# Fitting a nanobody to a Chromobacteriaceae lipoprotein

A tyrosine stands in a loop of the target, a lipoprotein from Chromobacteriaceae, on a surface where oily side chains mingle with aspartates and an arginine. Our binder for this surface is a nanobody of 117 residues. Every structure and outcome here is a computer prediction, with binding judged by a model's score for the interface and never measured.

Target sequence, possibly one domain of the protein: MKKLAALAVLPLIACSKFHGETWTATKDMPAFEQANDDLRNPVFTIKQGEACTPLDESVQKVYAYTKVRCSNKEGWVVDDAFQK

Starting nanobody: QVQLVESGGGLVQPGGSLRLSCAASRSLSDFWLVGWYRQAPGKERESVASHISTGRIYYADSVKGRFTISRDNAKNTVYLQMNSLKPEDTAVYYCTTVDLDEEKPSWGQGTQVTVSS

The two are predicted to dock like this:
């Protein structure tokens, strides 16, 4: 008697919109540490041709962000300059 | 580096209008972002309007329909037209730029906007 099957319901409800897709940057664009409507201090720049995977989305009061991982760096972008 | 000089602030009654200007010391096409932030006393600095290099323009929800960012590339100048001003728009307004080739953004000195009866 293992009622652990009830636990499986939670993982399905929390499924991510993203499933490890690879996006290719079509231009240079800045990435930010936080999705906080402040585009002044990028933490790195994604270069044209760089491969990234989308991880998350966040809609703020000014900007709509996408979180991406590019190589070993993560950041939030507002420039949706990817070939998907 | 870039020098940014804001002007056009002042005291205005609710419902009034002001136009802010920001003169930059070099071409606006050098920047990924040109924009306006504001800071009211006791509050955090917040984005008001921005124009990014792809041509997209963004506004804070609190100013949409009332404020318009524009630019004159020949004069290296960014504008903020502020209409239907409210007391909650009272703040120091800062012009800012982001250059992807520089580690730190640039700020102007700020211009005070006061909306009061």
């Amino acid at each position: 008697m293992k009622k652990l099957a009830a636990l499986a319901v939670l993982p399905l409800i929390a499924c991510s919109k993203f499933h490890g897709e690879t996006w290719t940057a079509t231009k240079d664009m800045p990435a930010f540490e936080q999705a906080n409507d402040d585009l002044r201090n990028p933490v790195f720049t994604i270069k044209q041709g760089e491969a990234c995977t989308p991880l998350d989305e966040s809609v703020q009061k000014v900007y709509a962000y996408t979180k991406v991982r590019c190589s070993n760096k993560e950041g939030w972008v507002v420039d949706d300059a990817f070939q998907k | 580096q870039v020098q940014l000089v804001e002007s056009g602030g002042g005291l205005v009654q609710p419902g009034g209008s002001l136009r802010l200007s920001c003169a930059a010391s070099r071409s606006l096409s050098d920047f990924w972002l040109v924009g306006w932030y504001r800071q009211a006393p006791g509050k955090e600095r917040e984005s008001v309007a921005s124009h990014i290099s792809t041509g997209r323009i963004y506004y804070a929800d609190s100013v949409k329909g009332r404020f318009t960012i524009s630019r004159d590339n020949a004069k290296n100048t960014v504008y903020l037209q502020m209409n239907s001003l409210k007391p909650e728009d009272t703040a120091v307004y800062y012009c800012t730029t982001v250059d992807l080739d520089e580690e730190k953004p640039s700020w102007g000195q700020g211009t005070q906007v006061t909306v009061s009866s």

Numbering runs sequentially along each chain and follows no antibody scheme. Target residues are marked as such, and all others belong to the nanobody. Each round makes one mutation in the best design so far and is compared with that design.

## Around the three CDR loops

Round 1. What happens with Y59E, which trades a CDR2 tyrosine for an acid?

Result: The mutation is predicted to be harmless, with no real gain, and is not kept. Tyrosine and glutamate alike only graze target K61 and V62. A few contacts appear nearby, including D61 against target K61, without shifting the outcome.

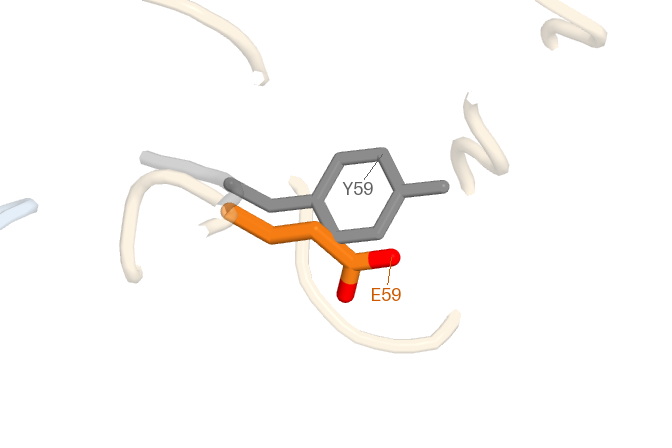
Y59E, with no target residue near enough to draw; close-ups show the old side chain in gray, the new one in orange and target residues in blue. The close-ups each come from a single predicted structure, whose polar contacts are dashed; a bond that most other predictions lack is treated as absent in the text.

Round 2. How does the design respond to W32I in CDR1?

Result: It is expected to be a far weaker binder. W32 lies against target P30, F32, L39, V78 and D79, and hydrogen-bonds to that aspartate. The variant cannot be placed reliably, so its contacts are unknown. Isoleucine probably fails to replace both the broad ring and its hydrogen-bond donor.

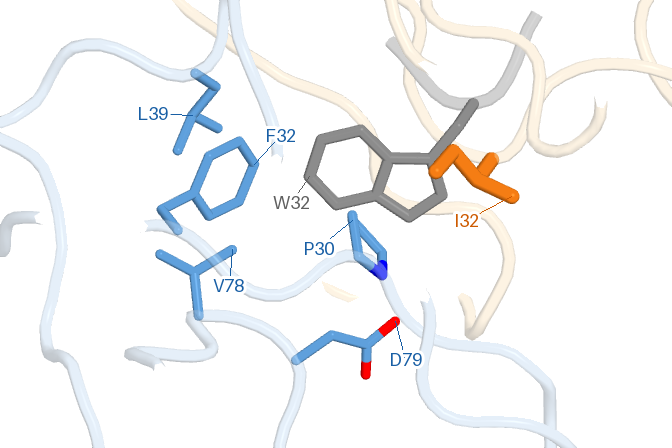
W32I with target P30, F32, L39, V78 and D79.

Round 3. What about L33I, next door in CDR1?

Result: The predicted effect is strongly negative. L33 rests on target L39, whereas the variant has no trustworthy binding position. The two side chains are isomers, so shape is the likely cause: isoleucine branches close to the backbone and may disturb the loop.

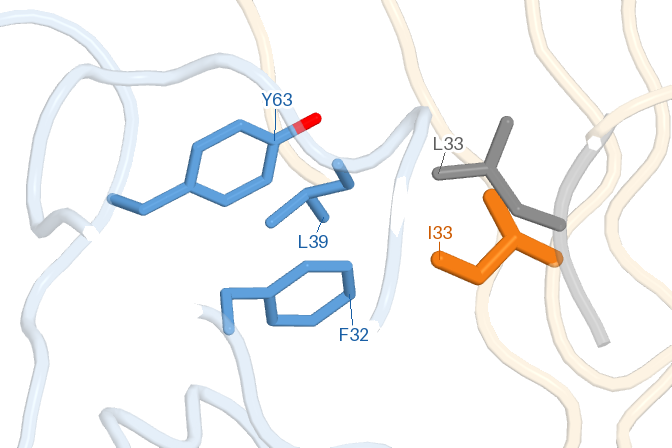
L33I with target F32, L39 and Y63.

Round 4. What does an aromatic ring do in CDR3, with L100Y?

Result: The variant is inferior by the score. Leucine sits against target P30, but with tyrosine the arrangement of the complex becomes uncertain. The longer, rigid ring with its polar tip may suit this spot less well.

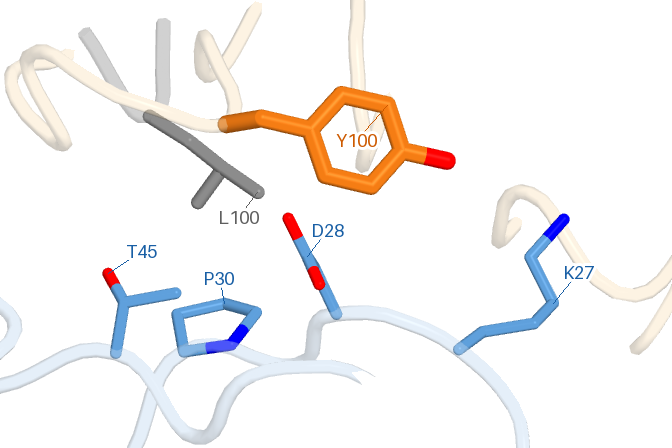
L100Y with target K27, D28, P30 and T45.

Round 5. How does R56T, which removes a positive charge from CDR2, fare?

Result: The predicted effect is neutral, and the starting design remains the best so far. The arginine only brushes target V78 and D80, and threonine makes no lasting contact. Despite the nearby acid, this charge seems to contribute little.

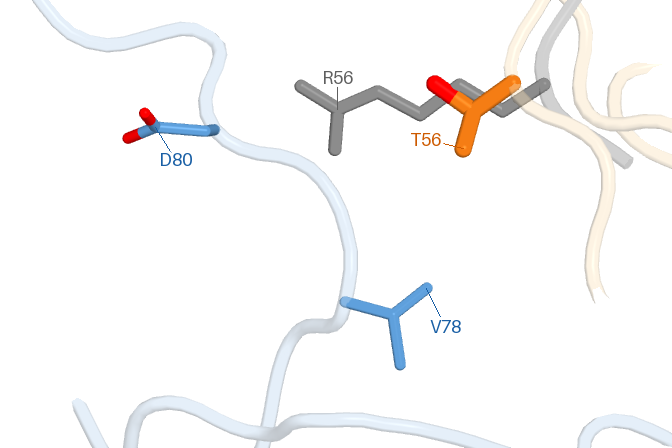
R56T with target V78 and D80.

## The CDR2 face

Round 6. What follows from Y58H, one ring for another in CDR2?

Result: This mutation is predicted to destabilize the complex. Histidine still meets target Y63, as tyrosine does. T54 and R56 gain hydrogen bonds to target D79 and the backbone of target V78, respectively, while framework Y37 loses its bond to target D38. These mixed changes give no clear explanation, though the smaller ring offers less surface.

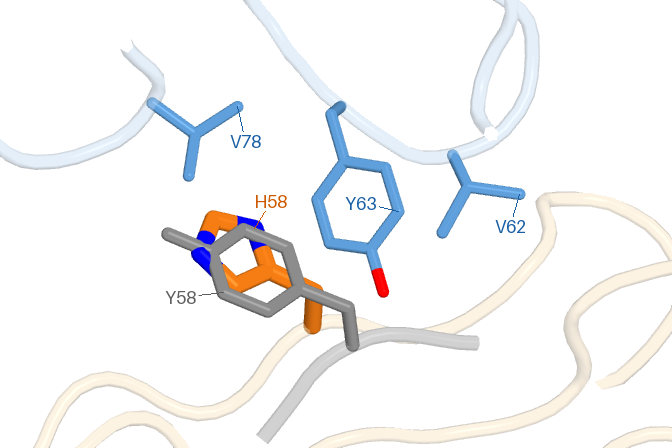
Y58H with target V62, Y63 and V78.

Round 7. What does moving a methyl branch in CDR2 do, with I52L?

Result: The mutation is predicted to be helpful and is carried forward. Isoleucine scarcely reaches target D79, while leucine settles against both target V78 and D79. Branching farther from the backbone seems to put its bulk where the target can use it.

Elsewhere, S47 and S50 come to rest against target Y63, and T54 hydrogen-bonds to target D79. Y37 gives up its bonds to target D38 and the backbone of target L39.

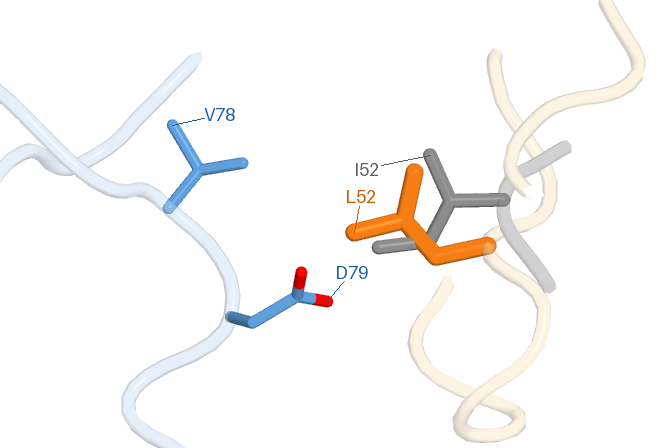
I52L with target V78 and D79.

Round 8. How does Y58L fare in this updated CDR2?

Result: It is far inferior by the score. In the best design so far, Y58 lies among target V62, Y63, A64 and V78 and hydrogen-bonds to the backbone of that valine. The leucine variant finds no dependable placement. Being hydrophobic is apparently not enough without tyrosine's reach and polar tip.

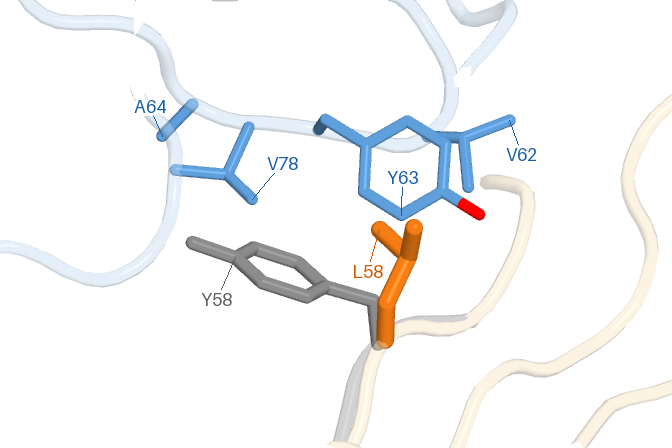
Y58L laid onto the earlier design's pose, with target V62, Y63, A64 and V78.

## Across the interface, from CDR3 to CDR1

Round 9. What happens when E103M replaces an acid in CDR3?

Result: The variant is expected to be a stronger binder and becomes the best design so far. Glutamate has no persistent partner on the target, but methionine lies against target P42 and F44. A flexible, nonpolar chain plausibly suits these rings better than a charge that prefers water. Y37 also regains its hydrogen bond to the backbone of target L39.

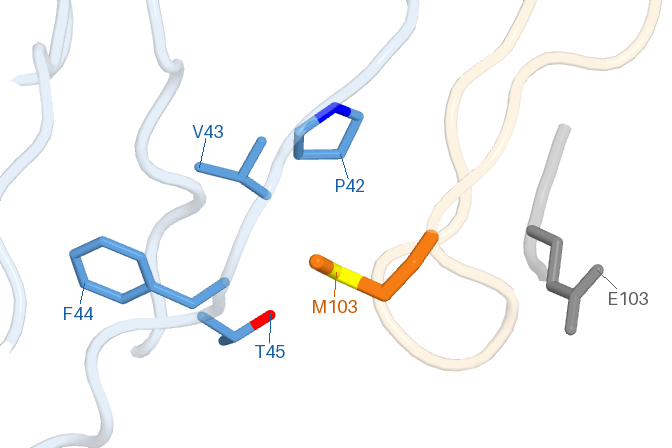
E103M with target P42, V43, F44 and T45.

Round 10. What does a small amide do in CDR2, with Y58N?

Result: The mutation is predicted to be harmful. Y58 now hydrogen-bonds to the backbones of target A64 and V78, besides resting on them and on target V62 and Y63. Asparagine keeps only the contact with target Y63, probably because it is too short. S47 and S50 also lose contacts with that tyrosine, while T96 and V98 pick up target R40.

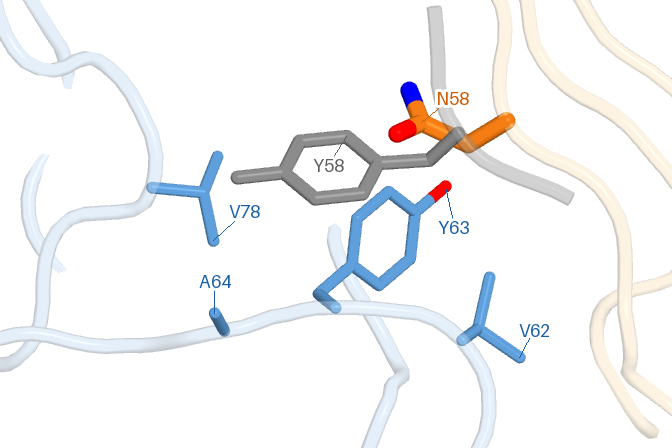
Y58N with target V62, Y63, A64 and V78.

Round 11. What comes of reversing a CDR1 charge with D30R?

Result: The variant is expected to bind far more weakly. Neither side chain holds a steady contact with the target, so direct contacts do not explain this. Hydrogen bonds from T54 to target D79 and from Y58 to the backbone of target A64 disappear, as does the packing of S47 against target Y63. An indirect effect on loop shape is possible.

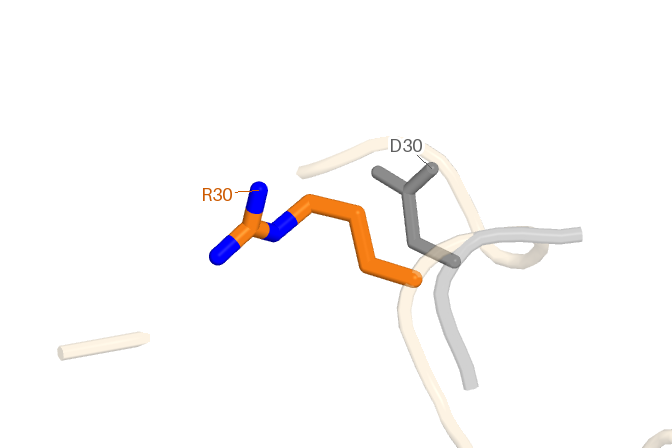
D30R, with no target residue near enough to draw.

Round 12. How does S50F, at the base of CDR2, change the prediction?

Result: It is predicted to destabilize the complex severely. Serine both touches and hydrogen-bonds to target Y63. Phenylalanine touches target L39 and Y63 but cannot make that bond. S47 loses its own bond to target Y63, and Y37 its bond to the backbone of target L39, although L100 gains contacts. The ring probably crowds a tight, polar junction.

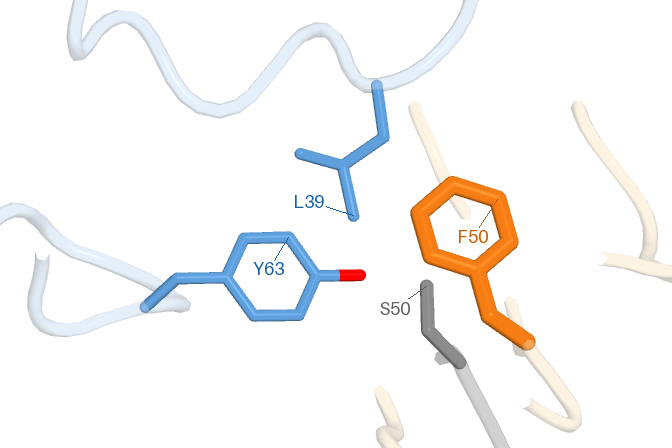
S50F with target L39 and Y63.

Round 13. What does proline do in CDR1, with L33P?

Result: The predicted effect is large and negative. Leucine contacts target L39, while the proline variant yields no reliable complex. Like isoleucine, proline restricts the backbone, so both may distort the stretch that presents W32.

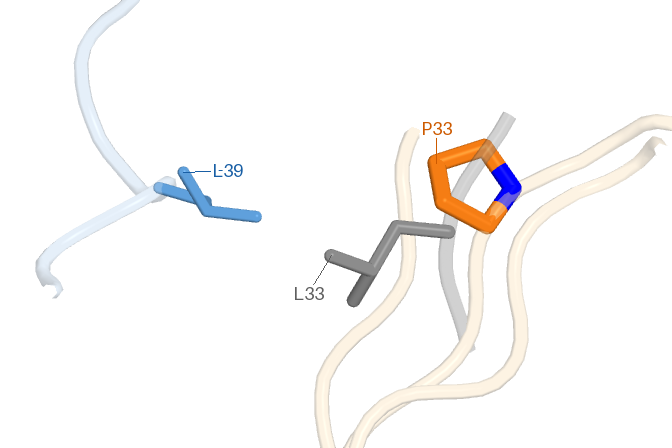
L33P laid onto the earlier design's pose, with target L39.

Round 14. What happens when Y58A trims a CDR2 side chain to a methyl group?

Result: The mutation is predicted to be very harmful. Alanine retains target Y63 but loses tyrosine's other contacts and its bonds to the target backbone. D61 also parts from target K61, and T54 loses its bond to target D79. All the replacements tried here fall short, suggesting that the large ring and its hydroxyl work together.

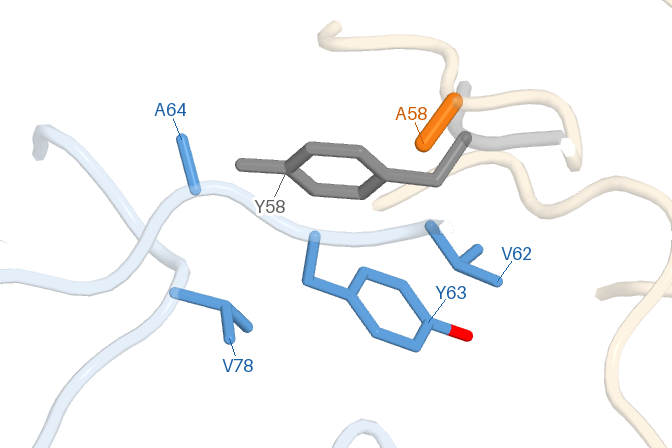
Y58A with target V62, Y63, A64 and V78.

Round 15. How does L52N, a polar residue of similar size in CDR2, compare?

Result: By the score it is much inferior. Leucine leans on target V78, and with asparagine the model cannot settle on a binding position. An amide is probably a poor partner for valine. Together with round 7, this suggests that both nonpolar character and shape matter here.

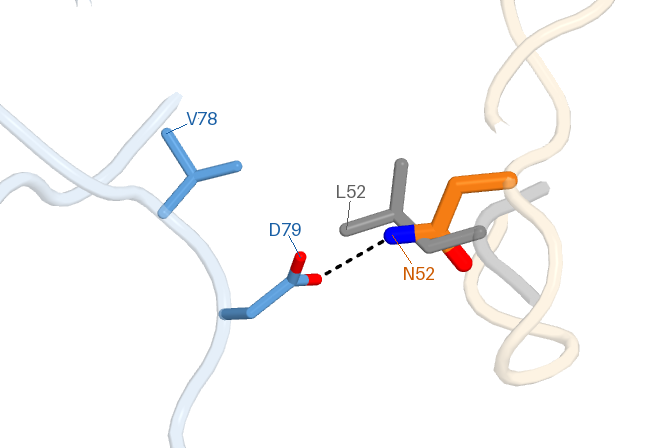
L52N with target V78 and D79.

Round 16. What about Y59L in CDR2?

Result: Predicted binding is essentially unchanged, and the mutation is not kept. Leucine, like tyrosine and glutamate, only skims target K61 and V62. Such different side chains are likely tolerated because the position lies at the margin of the interface.

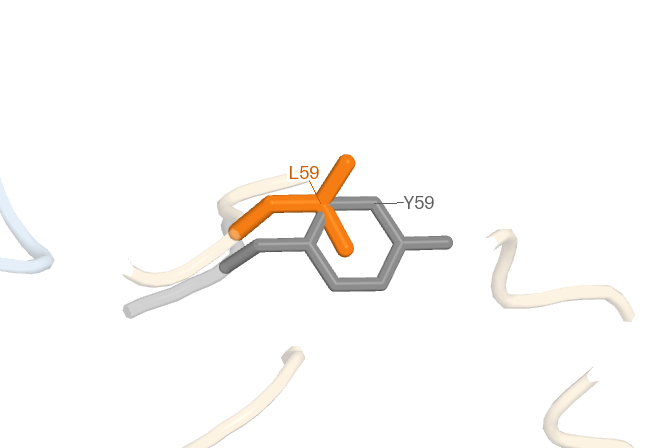
Y59L, with no target residue near enough to draw.

## CDR3 and the base of CDR2

Round 17. What does M103L, one hydrophobic residue for another, do in CDR3?

Result: The variant is expected to be a weaker binder. Methionine spans target P42 and F44, but leucine touches only the proline. Since glutamate also trails methionine, the position seems to need both length and a nonpolar end.

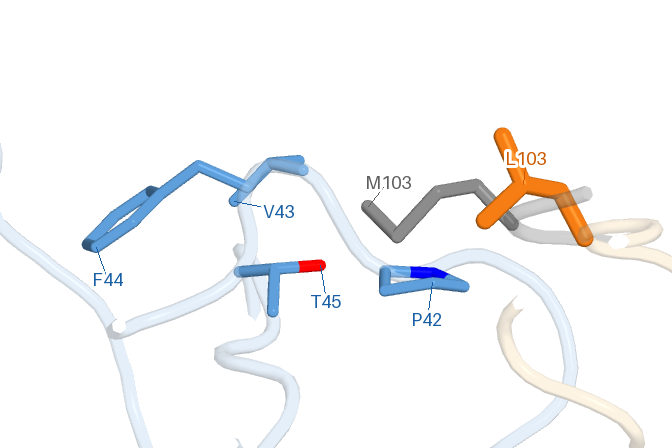
M103L with target P42, V43, F44 and T45.

Round 18. How does a long, charged side chain fare in CDR2, with S50R?

Result: The predicted effect is sharply negative. Serine fits against target Y63 and hydrogen-bonds to it, while the arginine variant has no dependable placement. Arginine can donate hydrogen bonds, yet it fares badly just as phenylalanine does, which points to a shortage of room.

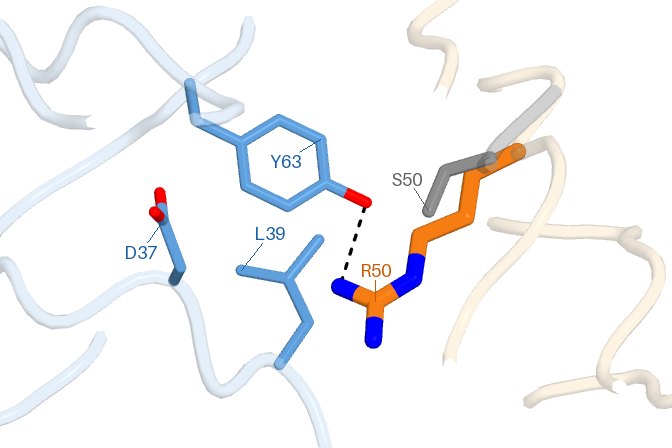
S50R with target D37, L39 and Y63.

Round 19. What happens when V98F enlarges a CDR3 side chain?

Result: The mutation is predicted to stabilize the complex and is kept. Valine makes only glancing contact with target L39, whereas phenylalanine reaches target P30 and P42. Aromatic rings often sit well against prolines, and this one may fill space that valine leaves open. L52 gains contact with target D79 and L100 with target M29, while L33 loses touch with target L39.

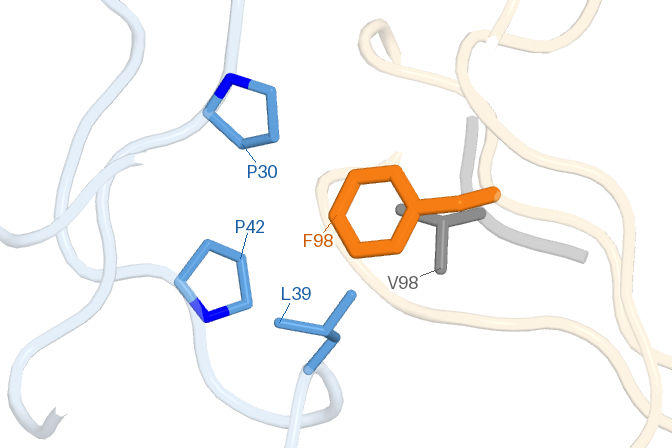
V98F with target P30, L39 and P42.

## What this target wants from a binder

The best design overall carries I52L, E103M and V98F. It is far superior to the start by the score, and its interface is predicted with confidence.

Final nanobody: QVQLVESGGGLVQPGGSLRLSCAASRSLSDFWLVGWYRQAPGKERESVASHLSTGRIYYADSVKGRFTISRDNAKNTVYLQMNSLKPEDTAVYYCTTFDLDEMKPSWGQGTQVTVSS

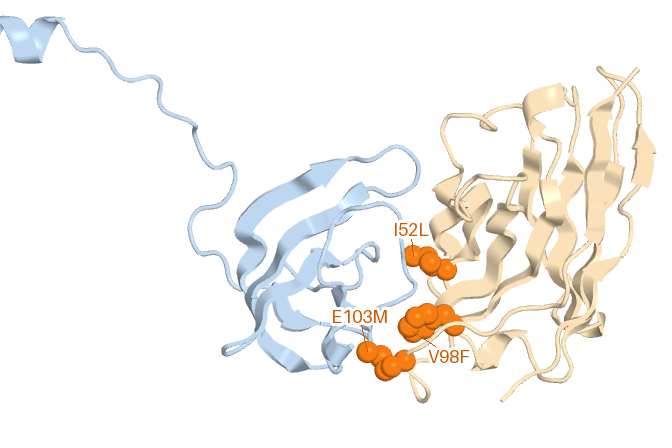
The whole final complex, with the target in pale blue, the nanobody in pale orange and the side chains that differ from the start as orange spheres.

The predictions favor large aromatic residues that also form hydrogen bonds at positions 32 and 58. W32 covers target P30, F32, L39 and V78 and bonds to target D79. Y58 lies along target V62 and Y63 and bonds to the backbones of target A64 and V78. Beside target Y63, the predictions favor a small serine at position 50, supported by framework S47.

They also favor nonpolar side chains of particular shapes: leucine at 52 against target V78 and D79, phenylalanine at 98 against target P30 and P42, leucine at 100 along target D28 to P30, and methionine at 103 reaching target F44. P105 and W107 rest on target R40, though neither is tested by mutation.

The predictions weigh against shrinking W32 or Y58, adding bulk at 50, or placing asparagine at 52, tyrosine at 100 or leucine at 103. They also favor retaining D30 and L33, whose roles may be indirect. Positions 56 and 59 appear tolerant of the mutations tried, but offer no predicted gain.